# Reading an antibody interface on a sugar-phosphate isomerase

The surface covered here is an exposed, charge-rich helix, the loop that follows it and a few neighbouring segments of an RpiB/LacA/LacB family sugar-phosphate isomerase from Actinomycetes. The binder is an antibody Fv. All structures and effects below come from computational prediction, not measurement, and real binding may differ.

Target sequence: MSNTVLLAYDPMGALLAEAVRETVEAAGRTVETAVGSGDRDYPGLAWQTAERVADGGYHSAILICGTGLGMSITANKVRGVRAARCTDAFSVEKARRNSDANVLALGAEVTAPAMARTLVETWLHHSFDSARSVPKLAEIARLERAGAVA

Starting Fv: VH: EVQLVESGGGVVQPGRSLRLSCAASGFTFGDYTMHWVRQAPGKGPEWVAVIYPSGSWTHSADSVKGRFTISRDNSFNTLYLQMNSLGPEDTAVYYCARMPSTRSPYEEDNDPAFWGQGTLVTVSS VL: QSVLTQPPSVSGAPGQRVTISCTGSSSNLGNGYYVHWYQQLPGRAPKLLIFDDNERPSGVPDRFSGSKSGTSASLAITGLQTEDEAYYYCQSRQNGGSSHVFGGGTKVTVL

Numbering runs sequentially along each chain rather than following an antibody scheme. Binder residues are marked heavy or light; unmarked residues belong to the target. Each mutant is built on, and compared with, the incumbent, the best design so far.

## 1. Heavy T33->Y

Heavy T33, in CDR-H1, rests against D55 and hydrogen-bonds to it. Relative to the incumbent, is this mutant predicted to bind more tightly or more loosely?

Result: More loosely, so the edit is dropped. Tyrosine lies against E51 and D55 and hydrogen-bonds to their backbone. The compact threonine probably serves the aspartate side chain better.

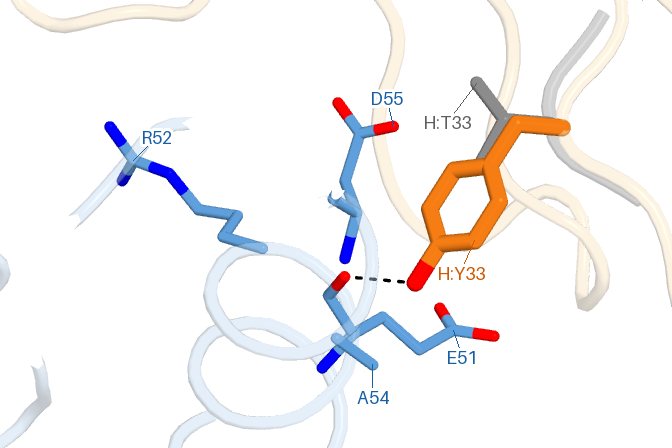
Heavy T33->Y near E51, R52 and D55, with the old side chain gray, the new one orange and target residues blue. Each close-up shows one of several predicted models, with close polar atoms joined by dashes; the text counts only contacts that most of the models share.

## 2. Heavy Y52->A

Heavy Y52, in CDR-H2, lies across E51, R52 and D55 on the helix. What does alanine do to predicted affinity?

Result: It raises it, and this mutant becomes the incumbent. Alanine touches only E51. Removing a ring may give these charged residues room, but the contacts alone do not explain the gain.

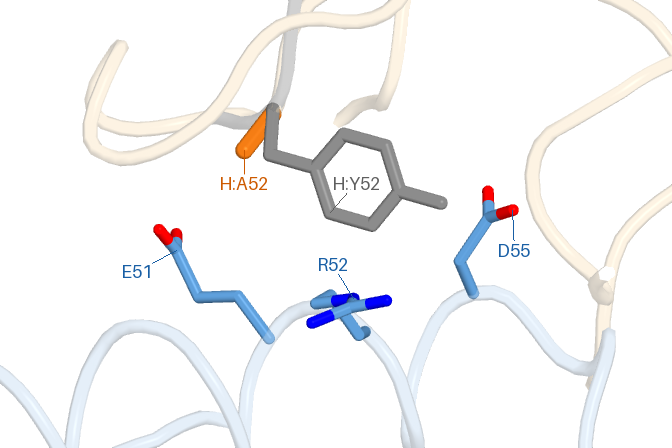
Heavy Y52->A beside E51, R52 and D55.

## 3. Heavy S101->G and heavy E107->W

In CDR-H3, heavy S101 leans on D55, while heavy E107 sits near the similarly charged E144. Is this pair of edits likely to make the binder stickier?

Result: No, likely less sticky, and both are dropped. Tryptophan meets A141 and R145, but glycine only grazes D55. Backbone hydrogen bonds from heavy T102 to D55 and light G32 to M1 disappear. Those losses may outweigh the new packing, though neither edit can be blamed alone.

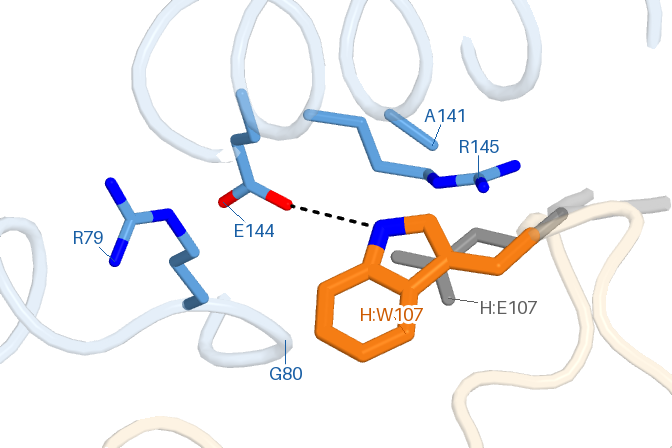
Heavy E107->W with R79, A141, E144 and R145.

## 4. Light L29->I

Light L29, in CDR-L1, makes no lasting contact with the target. Does the mutant retain, exceed or fall short of the incumbent's predicted binding?

Result: It retains it, and the incumbent stays. Isoleucine is also out of contact. Heavy T102 loses a hydrogen bond to the G56 backbone, at no evident cost.

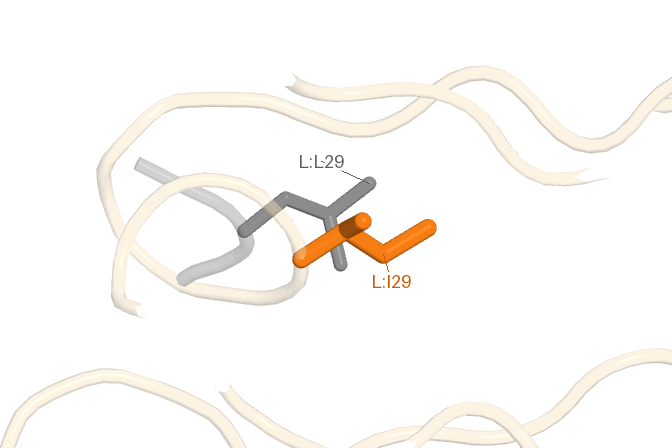
Light L29->I, with no target residue near enough to draw.

## 5. Light S98->D and light H100->R

In CDR-L3, light S98 hydrogen-bonds to Y58, and light H100 does not engage the target. Is the mutant modelled as a tighter or a looser binder?

Result: Tighter, and both edits enter the incumbent. Aspartate keeps the Y58 bond, presses against that residue and forms a salt bridge with R52, despite E32 nearby. Arginine forms a salt bridge with D55. Light Y33 and light R93 gain contacts, while light N31 loses its backbone bond to N3. Matching the helix's charges probably helps, though this mutant cannot apportion the credit.

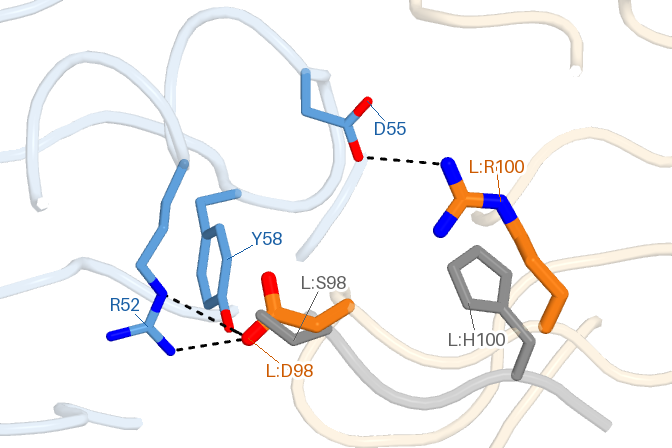
Light S98->D and light H100->R with R52, D55 and Y58.

## 6. Heavy G30->S and heavy T102->R

Heavy G30, in CDR-H1, stands clear of the target; heavy T102, in CDR-H3, hydrogen-bonds to the G56 backbone. What do these edits do to computed affinity?

Result: Nothing meaningful, so neither is kept. Serine stays clear, while arginine rests on G56 and makes a backbone-to-backbone bond with D55. One modest contact seems to replace another.

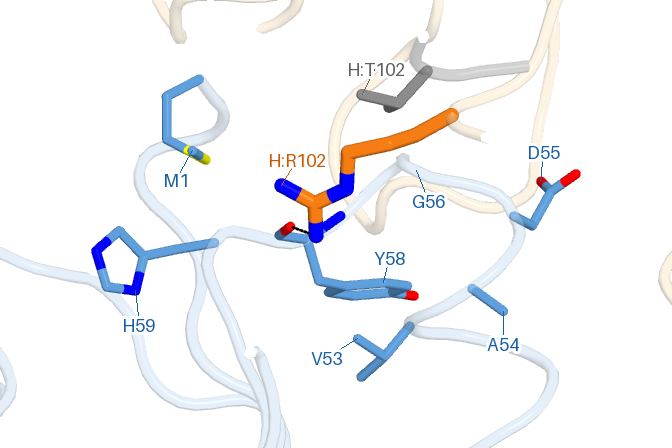
Heavy T102->R near M1, D55, G56 and Y58.

## 7. Heavy D31->G and heavy A52->Y

Heavy D31, in CDR-H1, only brushes R79, and heavy A52 touches E51. Is stickier binding expected from these edits?

Result: No, it is likely unchanged, and the incumbent stays. Glycine makes no contact, and the restored tyrosine again spans E51, R52 and D55. Alanine's earlier advantage may depend on its surroundings, or the two edits may offset each other.

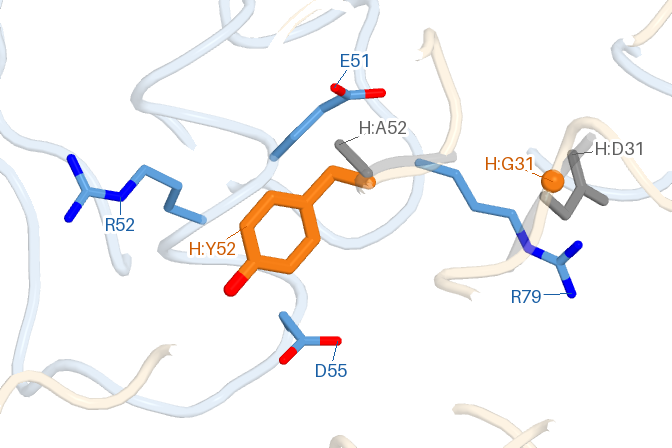
Heavy A52->Y and heavy D31->G with E51, R52, D55 and R79.

## 8. Heavy N110->R

Heavy N110 lies in CDR-H3 but off the interface. Does the mutant match, surpass or fall below the incumbent's modelled binding?

Result: It matches it and is not adopted. Arginine finds no target partner, which probably leaves its charge with little to contribute. Heavy P53 slips off E51 without apparent penalty.

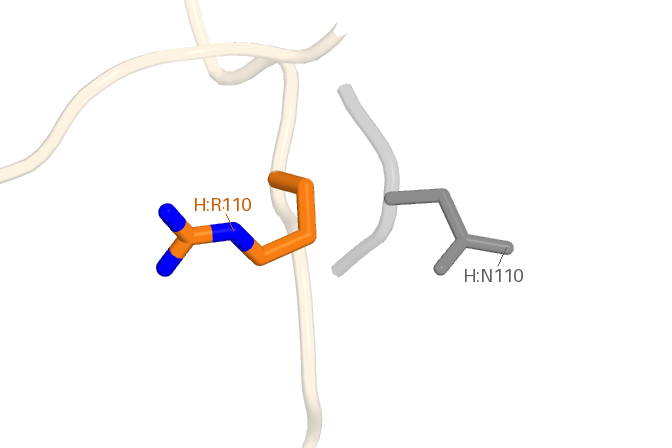
Heavy N110->R, too far from the target for any of its residues to appear.

## 9. Heavy Y106->A and light R93->M

Heavy Y106, in CDR-H3, hydrogen-bonds to D100 and nestles against D100, L137 and A138. Light R93, in CDR-L3, lies along D55, G56 and G57, holding D55 by a salt bridge and a hydrogen bond to its backbone. Is predicted binding tighter or looser?

Result: Far looser, and both edits are discarded. Alanine makes only a backbone hydrogen bond to R145, and methionine touches only G57. Light G96 also loses its bond to Y58. Two anchors seem to go at once, and their shares cannot be separated.

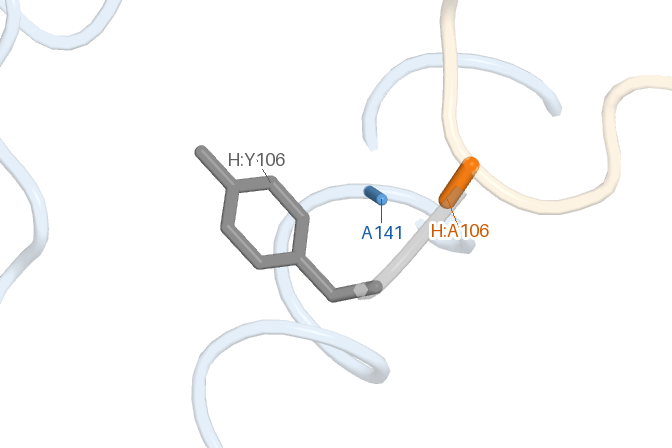
Heavy Y106->A near A141, with the old binder laid onto the new pose.

## 10. Heavy Y106->E and light G97->Q

Heavy Y106 spans D100, L137 and A138, while light G97, in CDR-L3, skims G57 and Y58. How does expected affinity respond?

Result: It falls, so the incumbent stands. Glutamate loses hold of the target, and glutamine skims the same residues as glycine. Heavy W57 gains contact with E51, while heavy P53 and heavy T102 lose contacts. An acid plausibly suits neither D100 nor the nonpolar L137 and A138, although that edit is not tested alone.

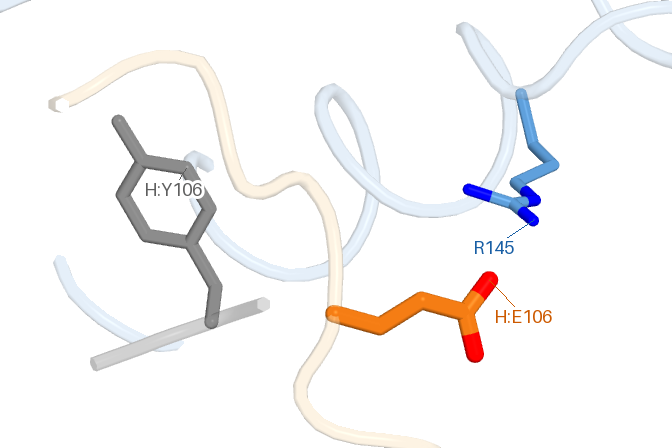
Heavy Y106->E near R145, with the old binder overlaid on the new pose.

## 11. Light P57->A

Light P57, in CDR-L2, sits away from the target. Is alanine likely to make the binder stickier?

Result: No, likely unchanged, and proline stays. Alanine does not reach the target either. The bond from heavy T102 to G56 vanishes, again without evident cost.

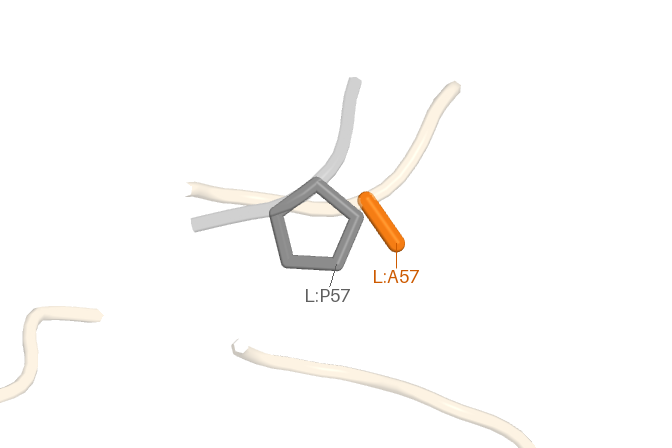
Light P57->A, with no target residue within drawing range.

## 12. Light D98->S

Light D98 pairs with R52, hydrogen-bonds to and rests against Y58, and lies near E32. Does serine retain, exceed or fall short of the incumbent's computed binding?

Result: It falls short, so aspartate stays. Serine hardly reaches R52 or Y58, although heavy W57 gains contact with D55. With light R100 still present, this reversal isolates the aspartate, whose salt bridge and hydrogen bond apparently outweigh any repulsion from E32.

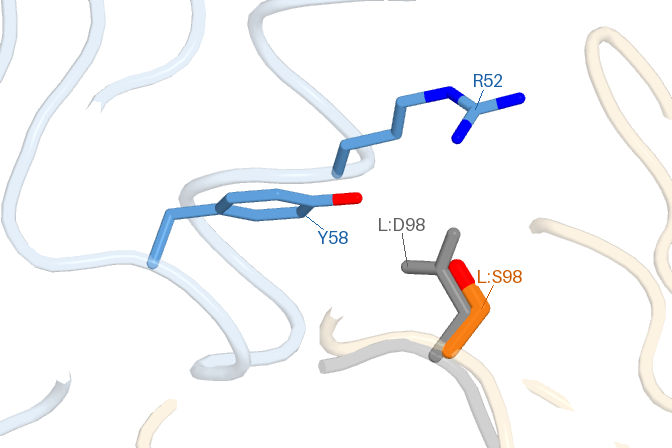
Light D98->S beside R52 and Y58.

## 13. Heavy S101->T

In the incumbent, heavy S101 has only glancing contact with D55. Is the threonine mutant predicted to be tighter or looser?

Result: Neither, and serine stays. Threonine settles against D55, but a little more contact with an already well-surrounded residue seems to add nothing.

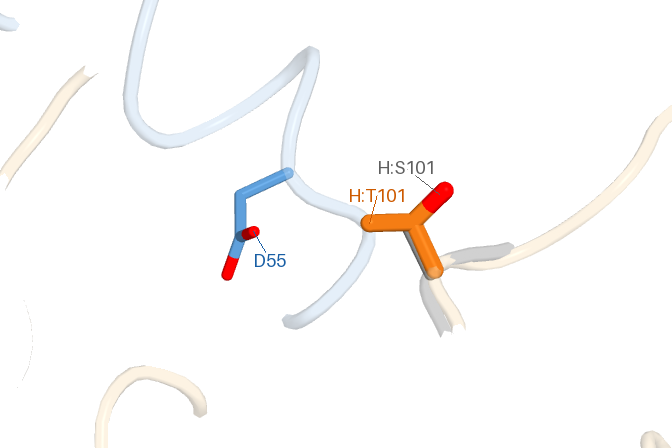
Heavy S101->T next to D55.

## 14. Light Y34->H

Light Y34, in CDR-L1, has no persistent partner on the target. What does histidine do to modelled affinity?

Result: Affinity holds steady, and the edit is not kept. Histidine finds no partner either, which probably explains the indifference. The bond between heavy T102 and G56 drops out here too.

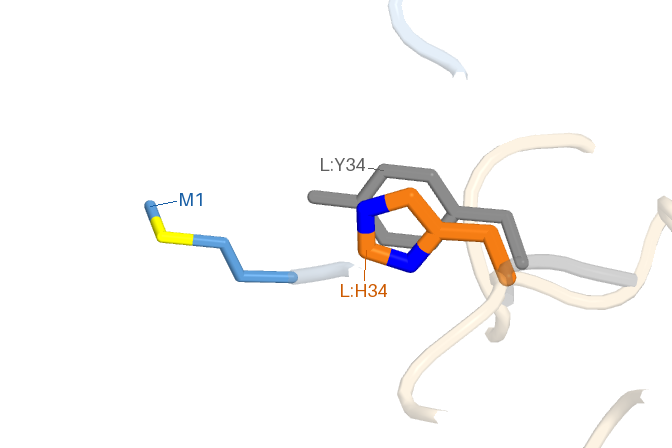
Light Y34->H near M1.

## 15. Heavy T102->W

Heavy T102 offers its hydroxyl to the G56 backbone. Is tryptophan expected to make the binder stickier?

Result: No, likely unchanged, so threonine remains. Tryptophan lies against G56 without the hydrogen bond. Since arginine is also tolerated, the position probably has room to spare and asks for no particular chemistry.

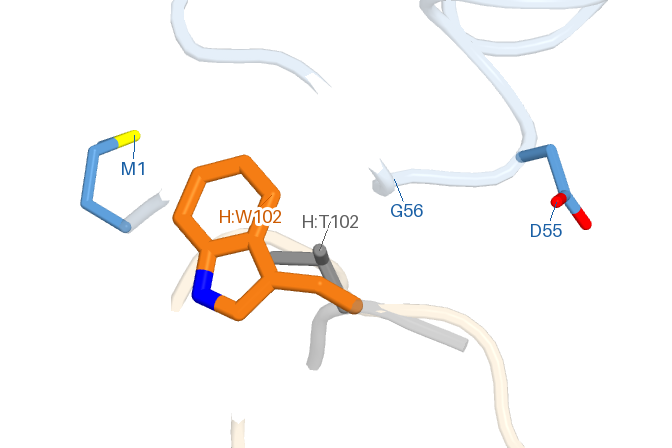
Heavy T102->W with M1, D55 and G56.

## 16. Light R93->K

Light R93 bonds to both the side chain and backbone of D55 while lying along D55, G56 and G57. Does lysine preserve, exceed or fall short of the incumbent's predicted binding?

Result: It falls short, and arginine stays. Lysine keeps the salt bridge and backbone bond but lies against G57 alone; heavy T102 also loses its G56 bond. Charge seems insufficient, and arginine's broad, flat tip probably fits this loop better.

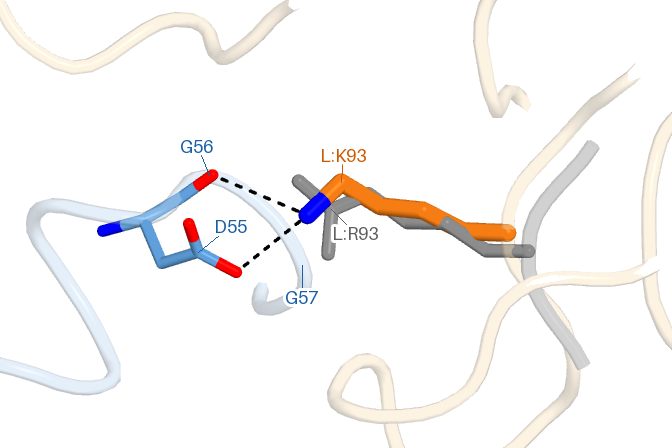
Light R93->K with D55, G56 and G57.

## 17. Heavy S54->K

Heavy S54, in CDR-H2, rests on W47 and hydrogen-bonds to W47 and E51, using its backbone for E51 as well. Is the mutant computed to bind more tightly or more loosely?

Result: More loosely, and the edit is dropped. Lysine still touches W47 but loses those hydrogen bonds and forms no salt bridge with E51. Heavy T102 also lets go of G56. The site probably needs a short polar group more than an opposite charge.

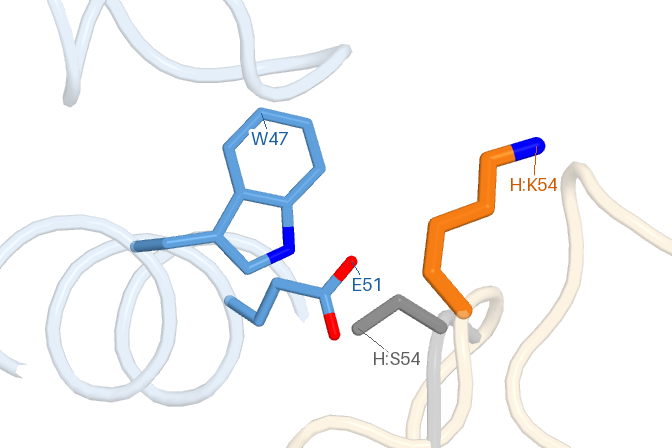
Heavy S54->K beside W47 and E51.

## What this target wants

The best design overall is mutant 5, carrying heavy Y52->A, light S98->D and light H100->R. It is predicted to bind better than the starting Fv, with a confidently modelled interface.

Final Fv: VH: EVQLVESGGGVVQPGRSLRLSCAASGFTFGDYTMHWVRQAPGKGPEWVAVIAPSGSWTHSADSVKGRFTISRDNSFNTLYLQMNSLGPEDTAVYYCARMPSTRSPYEEDNDPAFWGQGTLVTVSS VL: QSVLTQPPSVSGAPGQRVTISCTGSSSNLGNGYYVHWYQQLPGRAPKLLIFDDNERPSGVPDRFSGSKSGTSASLAITGLQTEDEAYYYCQSRQNGGDSRVFGGGTKVTVL

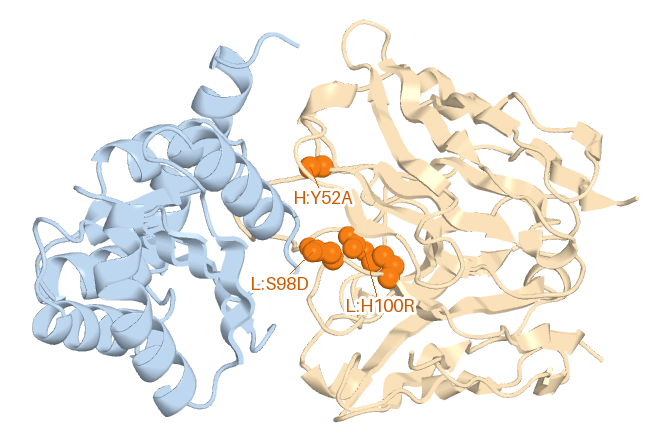
The final complex, with the target pale blue, the binder pale orange and side chains that differ from the start as orange spheres.

The predictions favor charge partners placed precisely along the helix from W47 to D55. Aspartate at light 98 serves R52 and Y58, and arginine at light 93 suits D55 and the following loop better than lysine. Light R100 also pairs with D55, though its own contribution is not isolated.

They also favor small hydroxyl side chains against the helix: heavy T33 for D55, and heavy S54 for W47 and E51. Alanine suffices at heavy 52, although its advantage is not consistent. Heavy Y106 appears to anchor a second patch, D100, L137 and A138, but that evidence comes only from paired edits.

Avoid bulk at heavy 33, a long side chain at heavy 54, and stripping the charge from light 98, and be wary of replacing light R93 or heavy Y106. Heavy 102 tolerates variety, and edits at positions that never reach the target bring no predicted gain.